# Nanobody loops against Bradyrhizobium Bsl1637

The target is the Bsl1637 protein from Bradyrhizobium.

Target sequence: MTINTRNLRQITALRSQALEVLAANQARAADQSLSPADRQVATFDAEEAQAVLGILDSVKLNLGRRRQARSLHAYALF

Starting nanobody, numbered sequentially along the chain: QVQLVESGGGLVQPGRSLRLSCAASGYIIGFFTMAWYRQAPGKQRELVASIYKGGYTDYADSVKGRFTISRDNGKNTVYLQMNSLKPEDTAVYYCNVPSGDYWGQGTQVTVSS

Folding the sequences together gives this model.
Amino acid sequence: MTINTRNLRQITALRSQALEVLAANQARAADQSLSPADRQVATFDAEEAQAVLGILDSVKLNLGRRRQARSLHAYALF
Amino acid sequence: QVQLVESGGGLVQPGRSLRLSCAASGYIIGFFTMAWYRQAPGKQRELVASIYKGGYTDYADSVKGRFTISRDNGKNTVYLQMNSLKPEDTAVYYCNVPSGDYWGQGTQVTVSS
Repeated sequence: MTINTRNLRQITALRSQALEVLAANQARAADQSLSPADRQVATFDAEEAQAVLGILDSVKLNLGRRRQARSLHAYALF
Repeated sequence: QVQLVESGGGLVQPGRSLRLSCAASGYIIGFFTMAWYRQAPGKQRELVASIYKGGYTDYADSVKGRFTISRDNGKNTVYLQMNSLKPEDTAVYYCNVPSGDYWGQGTQVTVSS
């Protein structure tokens, strides 16, 4: 099976977290009942969540290609 | 499930130091904003310190120069170093993830002669 299942679980957990952070902070950034400072922090964290997701999607795609092409090939990403 | 567990509170004399810890599980703390709040009896909860991506920090005026927020991503833990403690710092201190509205149970800090 996968040699680096711990890293895969960590990637999956971080991706799920980043999706939650993105959705929450996009909503907070648009919420006019919050202070301008709070909306700025929300925008910052939403942008960071998008950056994290972009990196993780690239990693996930590479693991998917490896599984299709070489059924047992695993990458140590961390 | 996200859990934040604060520790390190206690009873200390004025002028002393304490270091609070917030151990996180189910949440990776190194990528997003983390904060410390405090609530004194009869008062509203107030922001004490924030740490952002890149290590940038921000502090309430009442604690600037005395308190330092930091984090250790390897231990998935956020810290609040509290120096030169005053009776006015007496409160329950809470670790917080602002974006997810996650809070710890709090740790009591009492500064008294």

All structures here are computed, and the effect of each replacement is inferred from the modelled interface rather than measured.

## The interface around target V41, F44 and D45

Q: What do Y52→V and S99→V do to the starting binder, our first template?

A: They are predicted to impair binding. In the template, binder Y52 in CDR2 rests against target V41 and F44, and S99 in CDR3 hydrogen-bonds to target N25. Valine lacks both the ring's reach and serine's hydroxyl, so either loss could matter. The candidate cannot be placed reliably on the target, and the template stays.

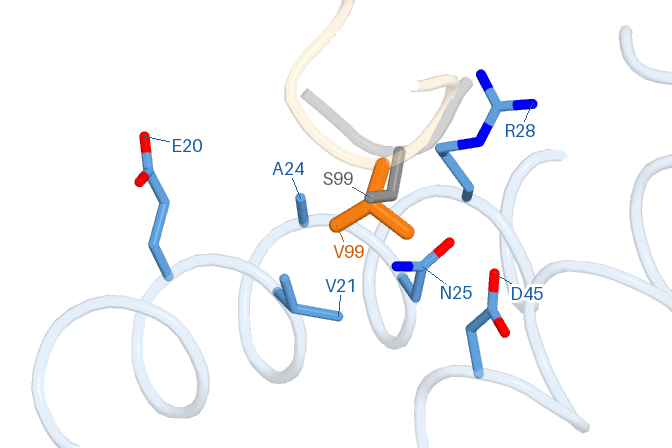
Binder S99→V, laid onto the template's pose near target V21, N25 and R28, with the old side chain gray, the new one orange and target residues blue. Here and below, any dashes link polar atoms that lie close in one sampled model; the text follows the consensus of the predictions, so the two can differ.

Q: How does the binder fare with F32→L and Y52→W?

A: Predicted affinity falls. Binder F32 in CDR1 lies against target A18, V21, E48 and A49. Leucine is smaller there, while tryptophan brings a larger ring to target V41 and F44. With no dependable pose to inspect, neither can be singled out, and both are dropped.

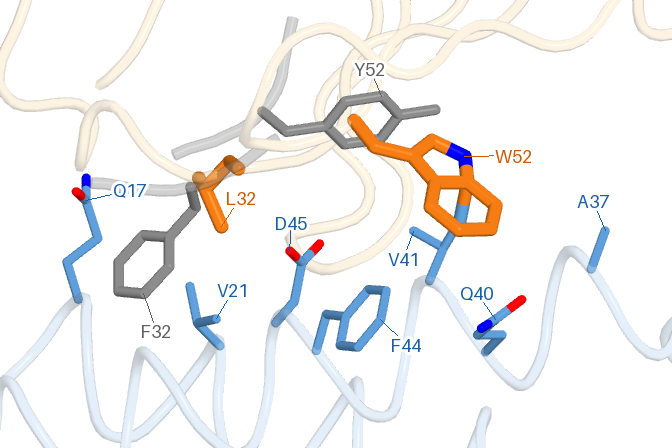
Binder F32→L and Y52→W with target V21, V41, F44 and D45.

Q: What happens with T33→R in CDR1?

A: It is predicted to destabilize the complex. Binder T33 touches target V41 and hydrogen-bonds to D45 through both backbone and side chain. Arginine could pair with that acid, but the candidate's placement is uncertain. Its length may not suit this template, which keeps threonine.

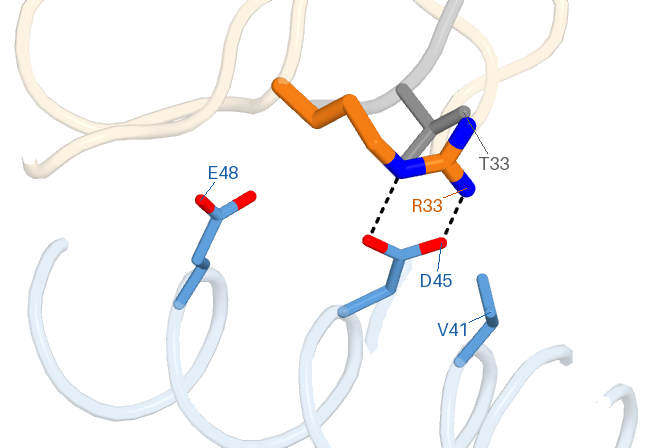
Binder T33→R beside target V41, D45 and E48.

## CDR1 beside target L14, Q17 and V21

Q: What is the effect of Y27→F with I28→W?

A: The pair is predicted to weaken binding and is set aside. Binder Y27 leans on target Q17, while I28 meets L14 and offers a backbone hydrogen bond to Q17. Removing a hydroxyl or adding a bulky ring could upset this arrangement, but the model is too unsure of the pose to show which.

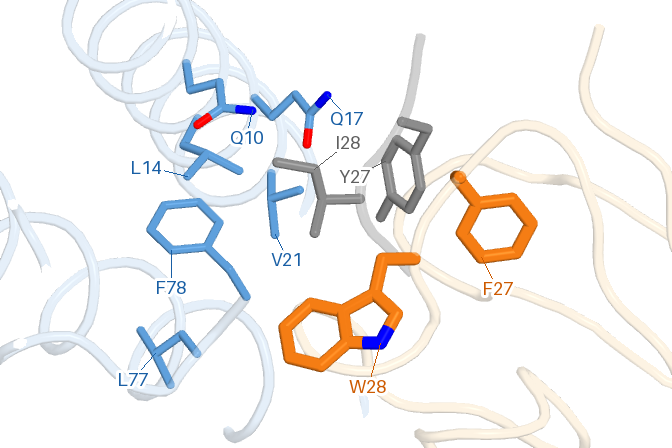
Binder Y27→F and I28→W near target Q10, L14 and Q17.

Q: And I28→Y together with P98→I?

A: Predicted affinity declines, so the template stands. Binder P98 in CDR3 only grazes target R28, though its rigidity may shape the loop. Tyrosine again puts a ring where isoleucine meets target L14. Either could explain why no clear binding arrangement emerges.

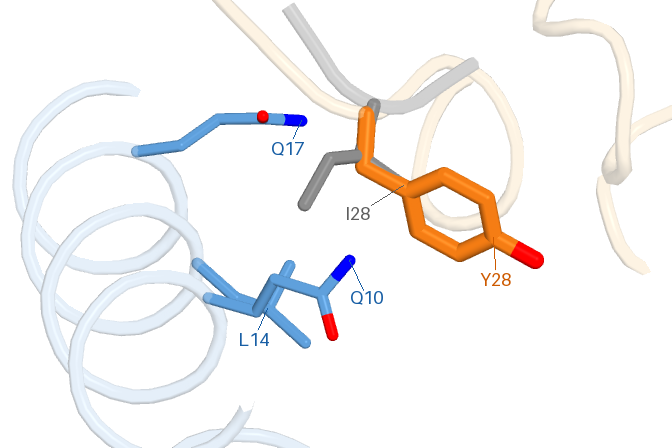
Binder I28→Y, superimposed on the template's pose, with target Q10, L14 and Q17.

Q: What does F32→V do on its own?

A: It is predicted to stabilize the complex, and this candidate becomes the template. Valine keeps only target V21 from the patch that F32 covered, but neighbouring binder F31 now reaches target Q17, A18 and V21. The smaller side chain seems to let the adjacent ring settle against that helix.

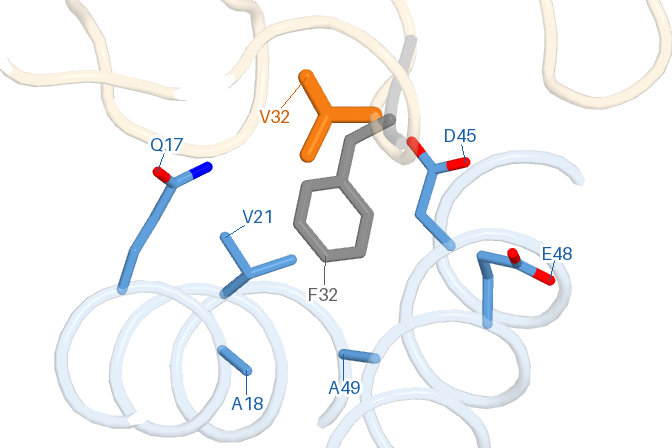
Binder F32→V among target A18, V21, E48 and A49.

## Polar contacts and the rim of the site

Q: How do T33→N and K53→D affect the new template?

A: Predicted affinity falls sharply, and neither is kept. Binder K53 in CDR2 lies along target F44 and E48, so aspartate would bring a negative charge near an acid. Asparagine may also fail to reproduce T33's hydrogen bonds to target D45. Both ideas are inferences, since the pose is unresolved.

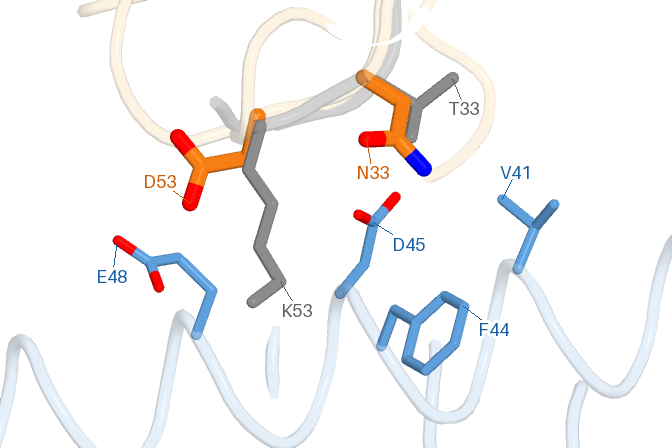
Binder T33→N and K53→D, overlaid on the template's pose, with target V41, F44, D45 and E48.

Q: What follows from Y27→S and T33→A?

A: They are predicted to destabilize the complex greatly and are discarded. Serine removes the ring lying against target Q17, and alanine removes the hydroxyl that bonds to target D45. The candidate has no trustworthy pose, perhaps because two anchors are trimmed at once.

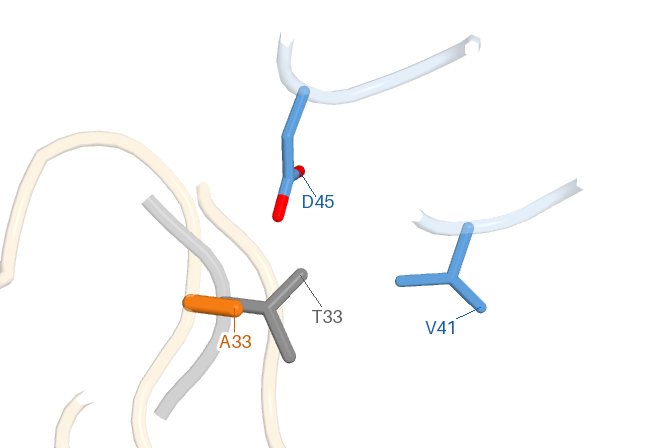
Binder T33→A, placed on the template's pose, beside target V41 and D45.

Q: What about P98→V and S99→G in CDR3?

A: Binding is predicted to be much impaired, leaving the template unchanged. Both original residues brush target R28, and S99 also skims A24 and N25. Such light contacts hardly explain the loss. Removing proline and adding glycine may loosen the loop, but the model gives no firm placement.

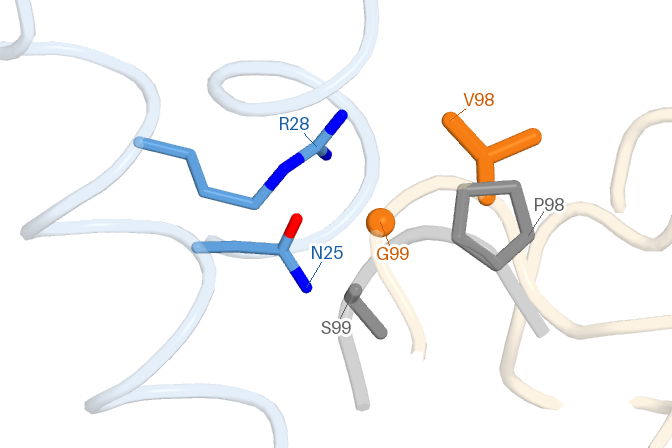
Binder P98→V and S99→G, laid onto the template's pose, near target N25 and R28.

Q: What comes of Y27→W with S99→R?

A: Predicted affinity drops steeply, and the pair is not retained. Tryptophan enlarges the ring at target Q17, while arginine puts a long, positive side chain near target R28. Crowding or repulsion is plausible, though the uncertain pose confirms neither.

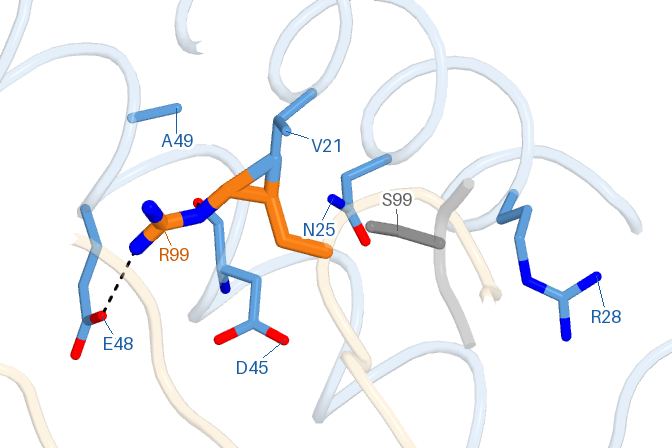
Binder S99→R with target V21, N25, R28 and D45.

Q: How does the complex respond to Y27→D and Y52→F?

A: It is predicted to be strongly destabilized, so both tyrosines stay. Aspartate swaps the ring at target Q17 for a short acid, and phenylalanine removes the hydroxyl from the ring at target V41. The candidate finds no convincing position, and the two effects cannot be separated.

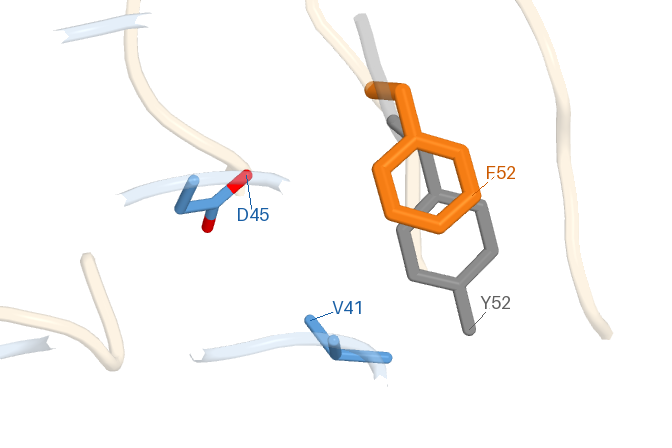
Binder Y52→F, superimposed on the template's pose, near target V41 and D45.

Q: What does K53→R change?

A: Predicted affinity rises, and R53 joins the template. Arginine preserves lysine's contacts with target F44 and E48, adding a hydrogen bond to the F44 backbone and a salt bridge to target E47. Its broad guanidinium group can engage several oxygens at once, which probably suits this acidic stretch.

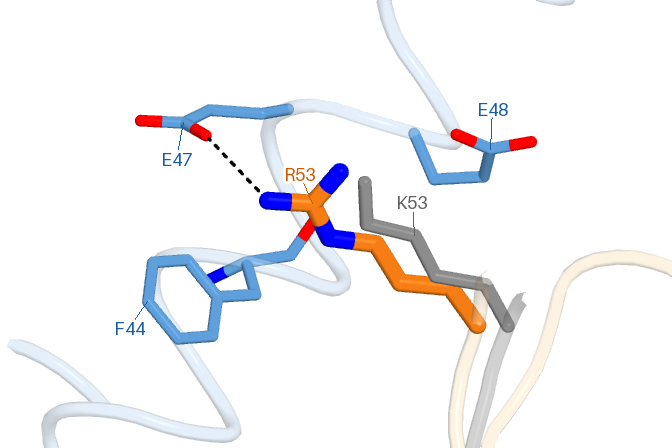
Binder K53→R with target F44, E47 and E48.

## Binder positions 31 to 33

Q: What is the result of F31→W with V32→F?

A: They are predicted to impair binding and are not adopted. The binder shifts: F32 takes over target Q17, A18 and V21 from position 31, while W31 keeps target L14 and V52 and reaches M1, I55 and L56. Binder T33 loses its hydrogen bonds to target D45, which may outweigh the new hydrophobic contacts.

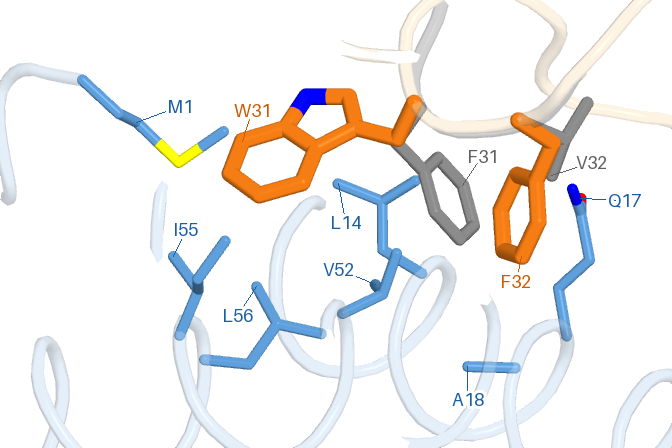
Binder F31→W and V32→F, with the old binder laid onto the new pose, among target L14, Q17, V52 and I55.

Q: How do T33→R and G100→L fare together?

A: Predicted affinity falls a long way, and the template holds. Arginine replaces the threonine bonded to target D45, and leucine adds bulk at a CDR3 position with no lasting target contact. No reliable pose results, so the cause remains open.

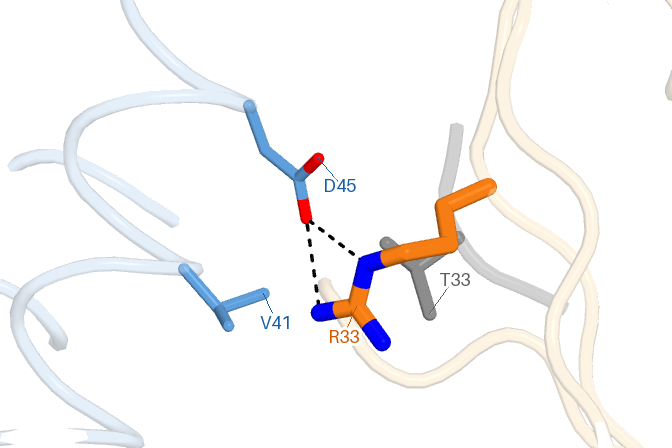
Binder T33→R near target V41 and D45.

Q: What does F31→W do alone?

A: It is predicted to destabilize the complex severely, so F31 stays. Tryptophan meets the same target residues, L14, Q17, A18, V21, A49 and V52, but loses Y75. Binder T33 loses its backbone hydrogen bond to target D45, and R53 switches its salt bridge from target E47 to E48. The larger ring may displace its neighbours, though these changes only partly explain so large a loss.

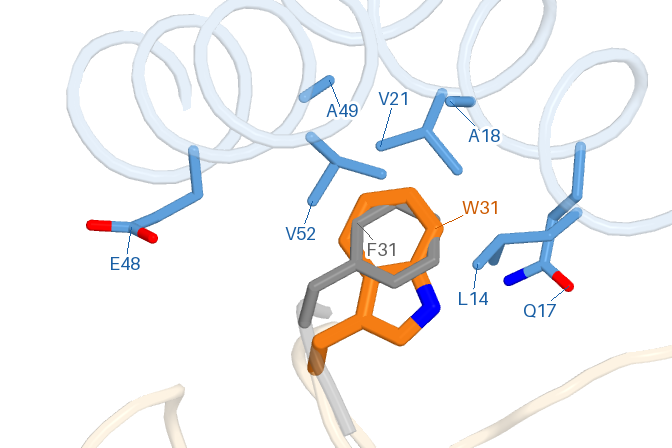
Binder F31→W among target L14, Q17, A18, V21, A49 and V52.

Q: And F31→W combined with T33→R?

A: This pair is predicted to improve binding and enters the template. In a shifted pose, R33 forms a salt bridge with target D45, and W31 trades target L14 and Y75 for F78. Binder Y52 moves from target V41 to F44, while R53 gains bonds to target E48 and the A76 backbone.

Each replacement has lowered predicted affinity without the other, so they appear interdependent. Arginine may reach target D45 from a position that accommodates tryptophan but suits the shorter threonine poorly.

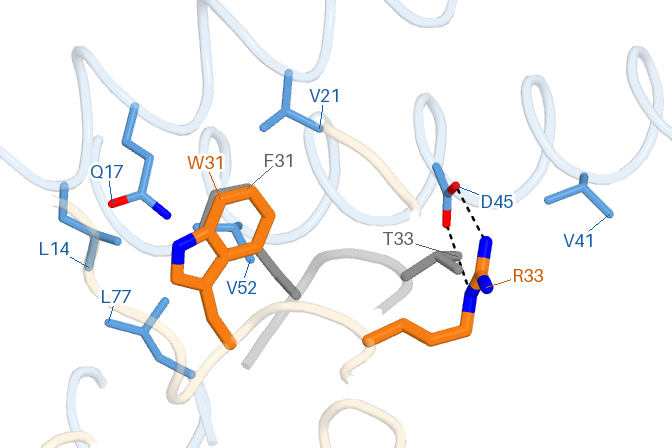
Binder F31→W and T33→R with target Q17, V21, D45 and V52.

## The loops around target F44, D45 and V21

Q: What happens with Y52→V and G55→L in CDR2?

A: Predicted affinity falls markedly, and both are rejected. Binder V52 loses the tyrosine's contact with target F44, and L55 finds no stable partner. Binder R53 loses its bond to target A76, and binder G54 and N73 let go of target F78. The loop may need the ring, the glycine's flexibility or both.

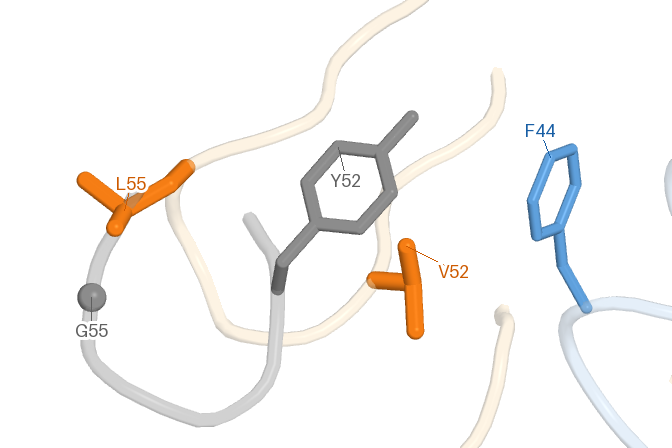
Binder Y52→V and G55→L near target F44.

Q: What is the effect of R33→Q?

A: It is predicted to impair binding greatly, so arginine remains. Glutamine is shorter and neutral, and cannot form the salt bridge with target D45. The pose becomes uncertain after this single replacement, suggesting that the W31 template depends on that charge pair.

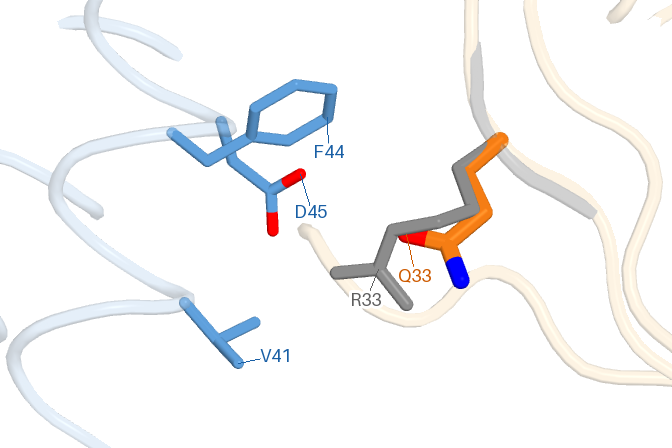
Binder R33→Q, overlaid on the template's pose, with target V41, F44 and D45.

Q: What do V32→F and G100→L do?

A: They are predicted to stabilize the complex, and both are kept. Binder V32 only skims target Q17, whereas F32 covers A18, V21, E48, A49 and V52. Binder L100 lies against target E20 and V21, where glycine merely brushed R28. As the pose shifts, W31 leaves target Q17, A18 and V21 and gains I55.

The layout resembles the earlier W31 and F32 candidate, but R33 now holds target D45. That may be why the two rings work here, though the contributions of F32 and L100 cannot be separated.

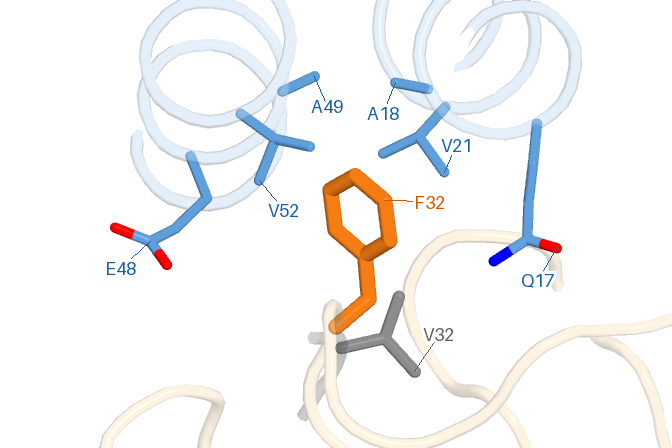
Binder V32→F among target A18, V21, E48, A49 and V52.

## The whole interface

This candidate is the best overall, with a confidently modelled interface and much higher predicted affinity than the start. It carries F31→W, T33→R, K53→R and G100→L, with position 32 back at phenylalanine.

Final nanobody: QVQLVESGGGLVQPGRSLRLSCAASGYIIGWFRMAWYRQAPGKQRELVASIYRGGYTDYADSVKGRFTISRDNGKNTVYLQMNSLKPEDTAVYYCNVPSLDYWGQGTQVTVSS

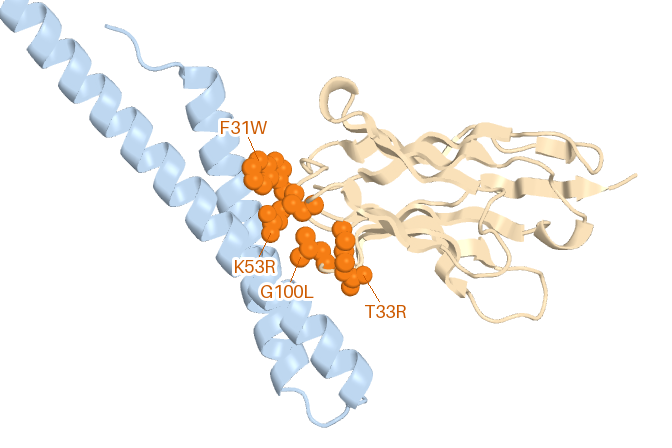
The final complex, with the target pale blue, the binder pale orange and side chains that differ from the start as orange spheres.

The predictions favor a hydrophobic core flanked by positive charges. Binder W31 covers target L14, V52 and I55, F32 fills the patch around target A18, V21 and A49, and L100 adjoins target V21. Binder R33 and R53 pair with target D45 and E48.

At the rim, they favor keeping binder Y27 and I28 at target Q17 and L14, Y52 at target F44, and P98 and S99 near target N25 and R28. These positions were only changed in pairs, so their individual requirements are less certain. Binder Y102 adds a hydrogen bond to target E20.

The predictions argue against installing W31 or R33 without the other, neutralizing R33 and, more tentatively, placing an acid at binder position 53 or a ring at 28. Above all, they favor choosing binder positions 31 to 33 together, with rings that cover the hydrophobic surface while the link to target D45 stays intact.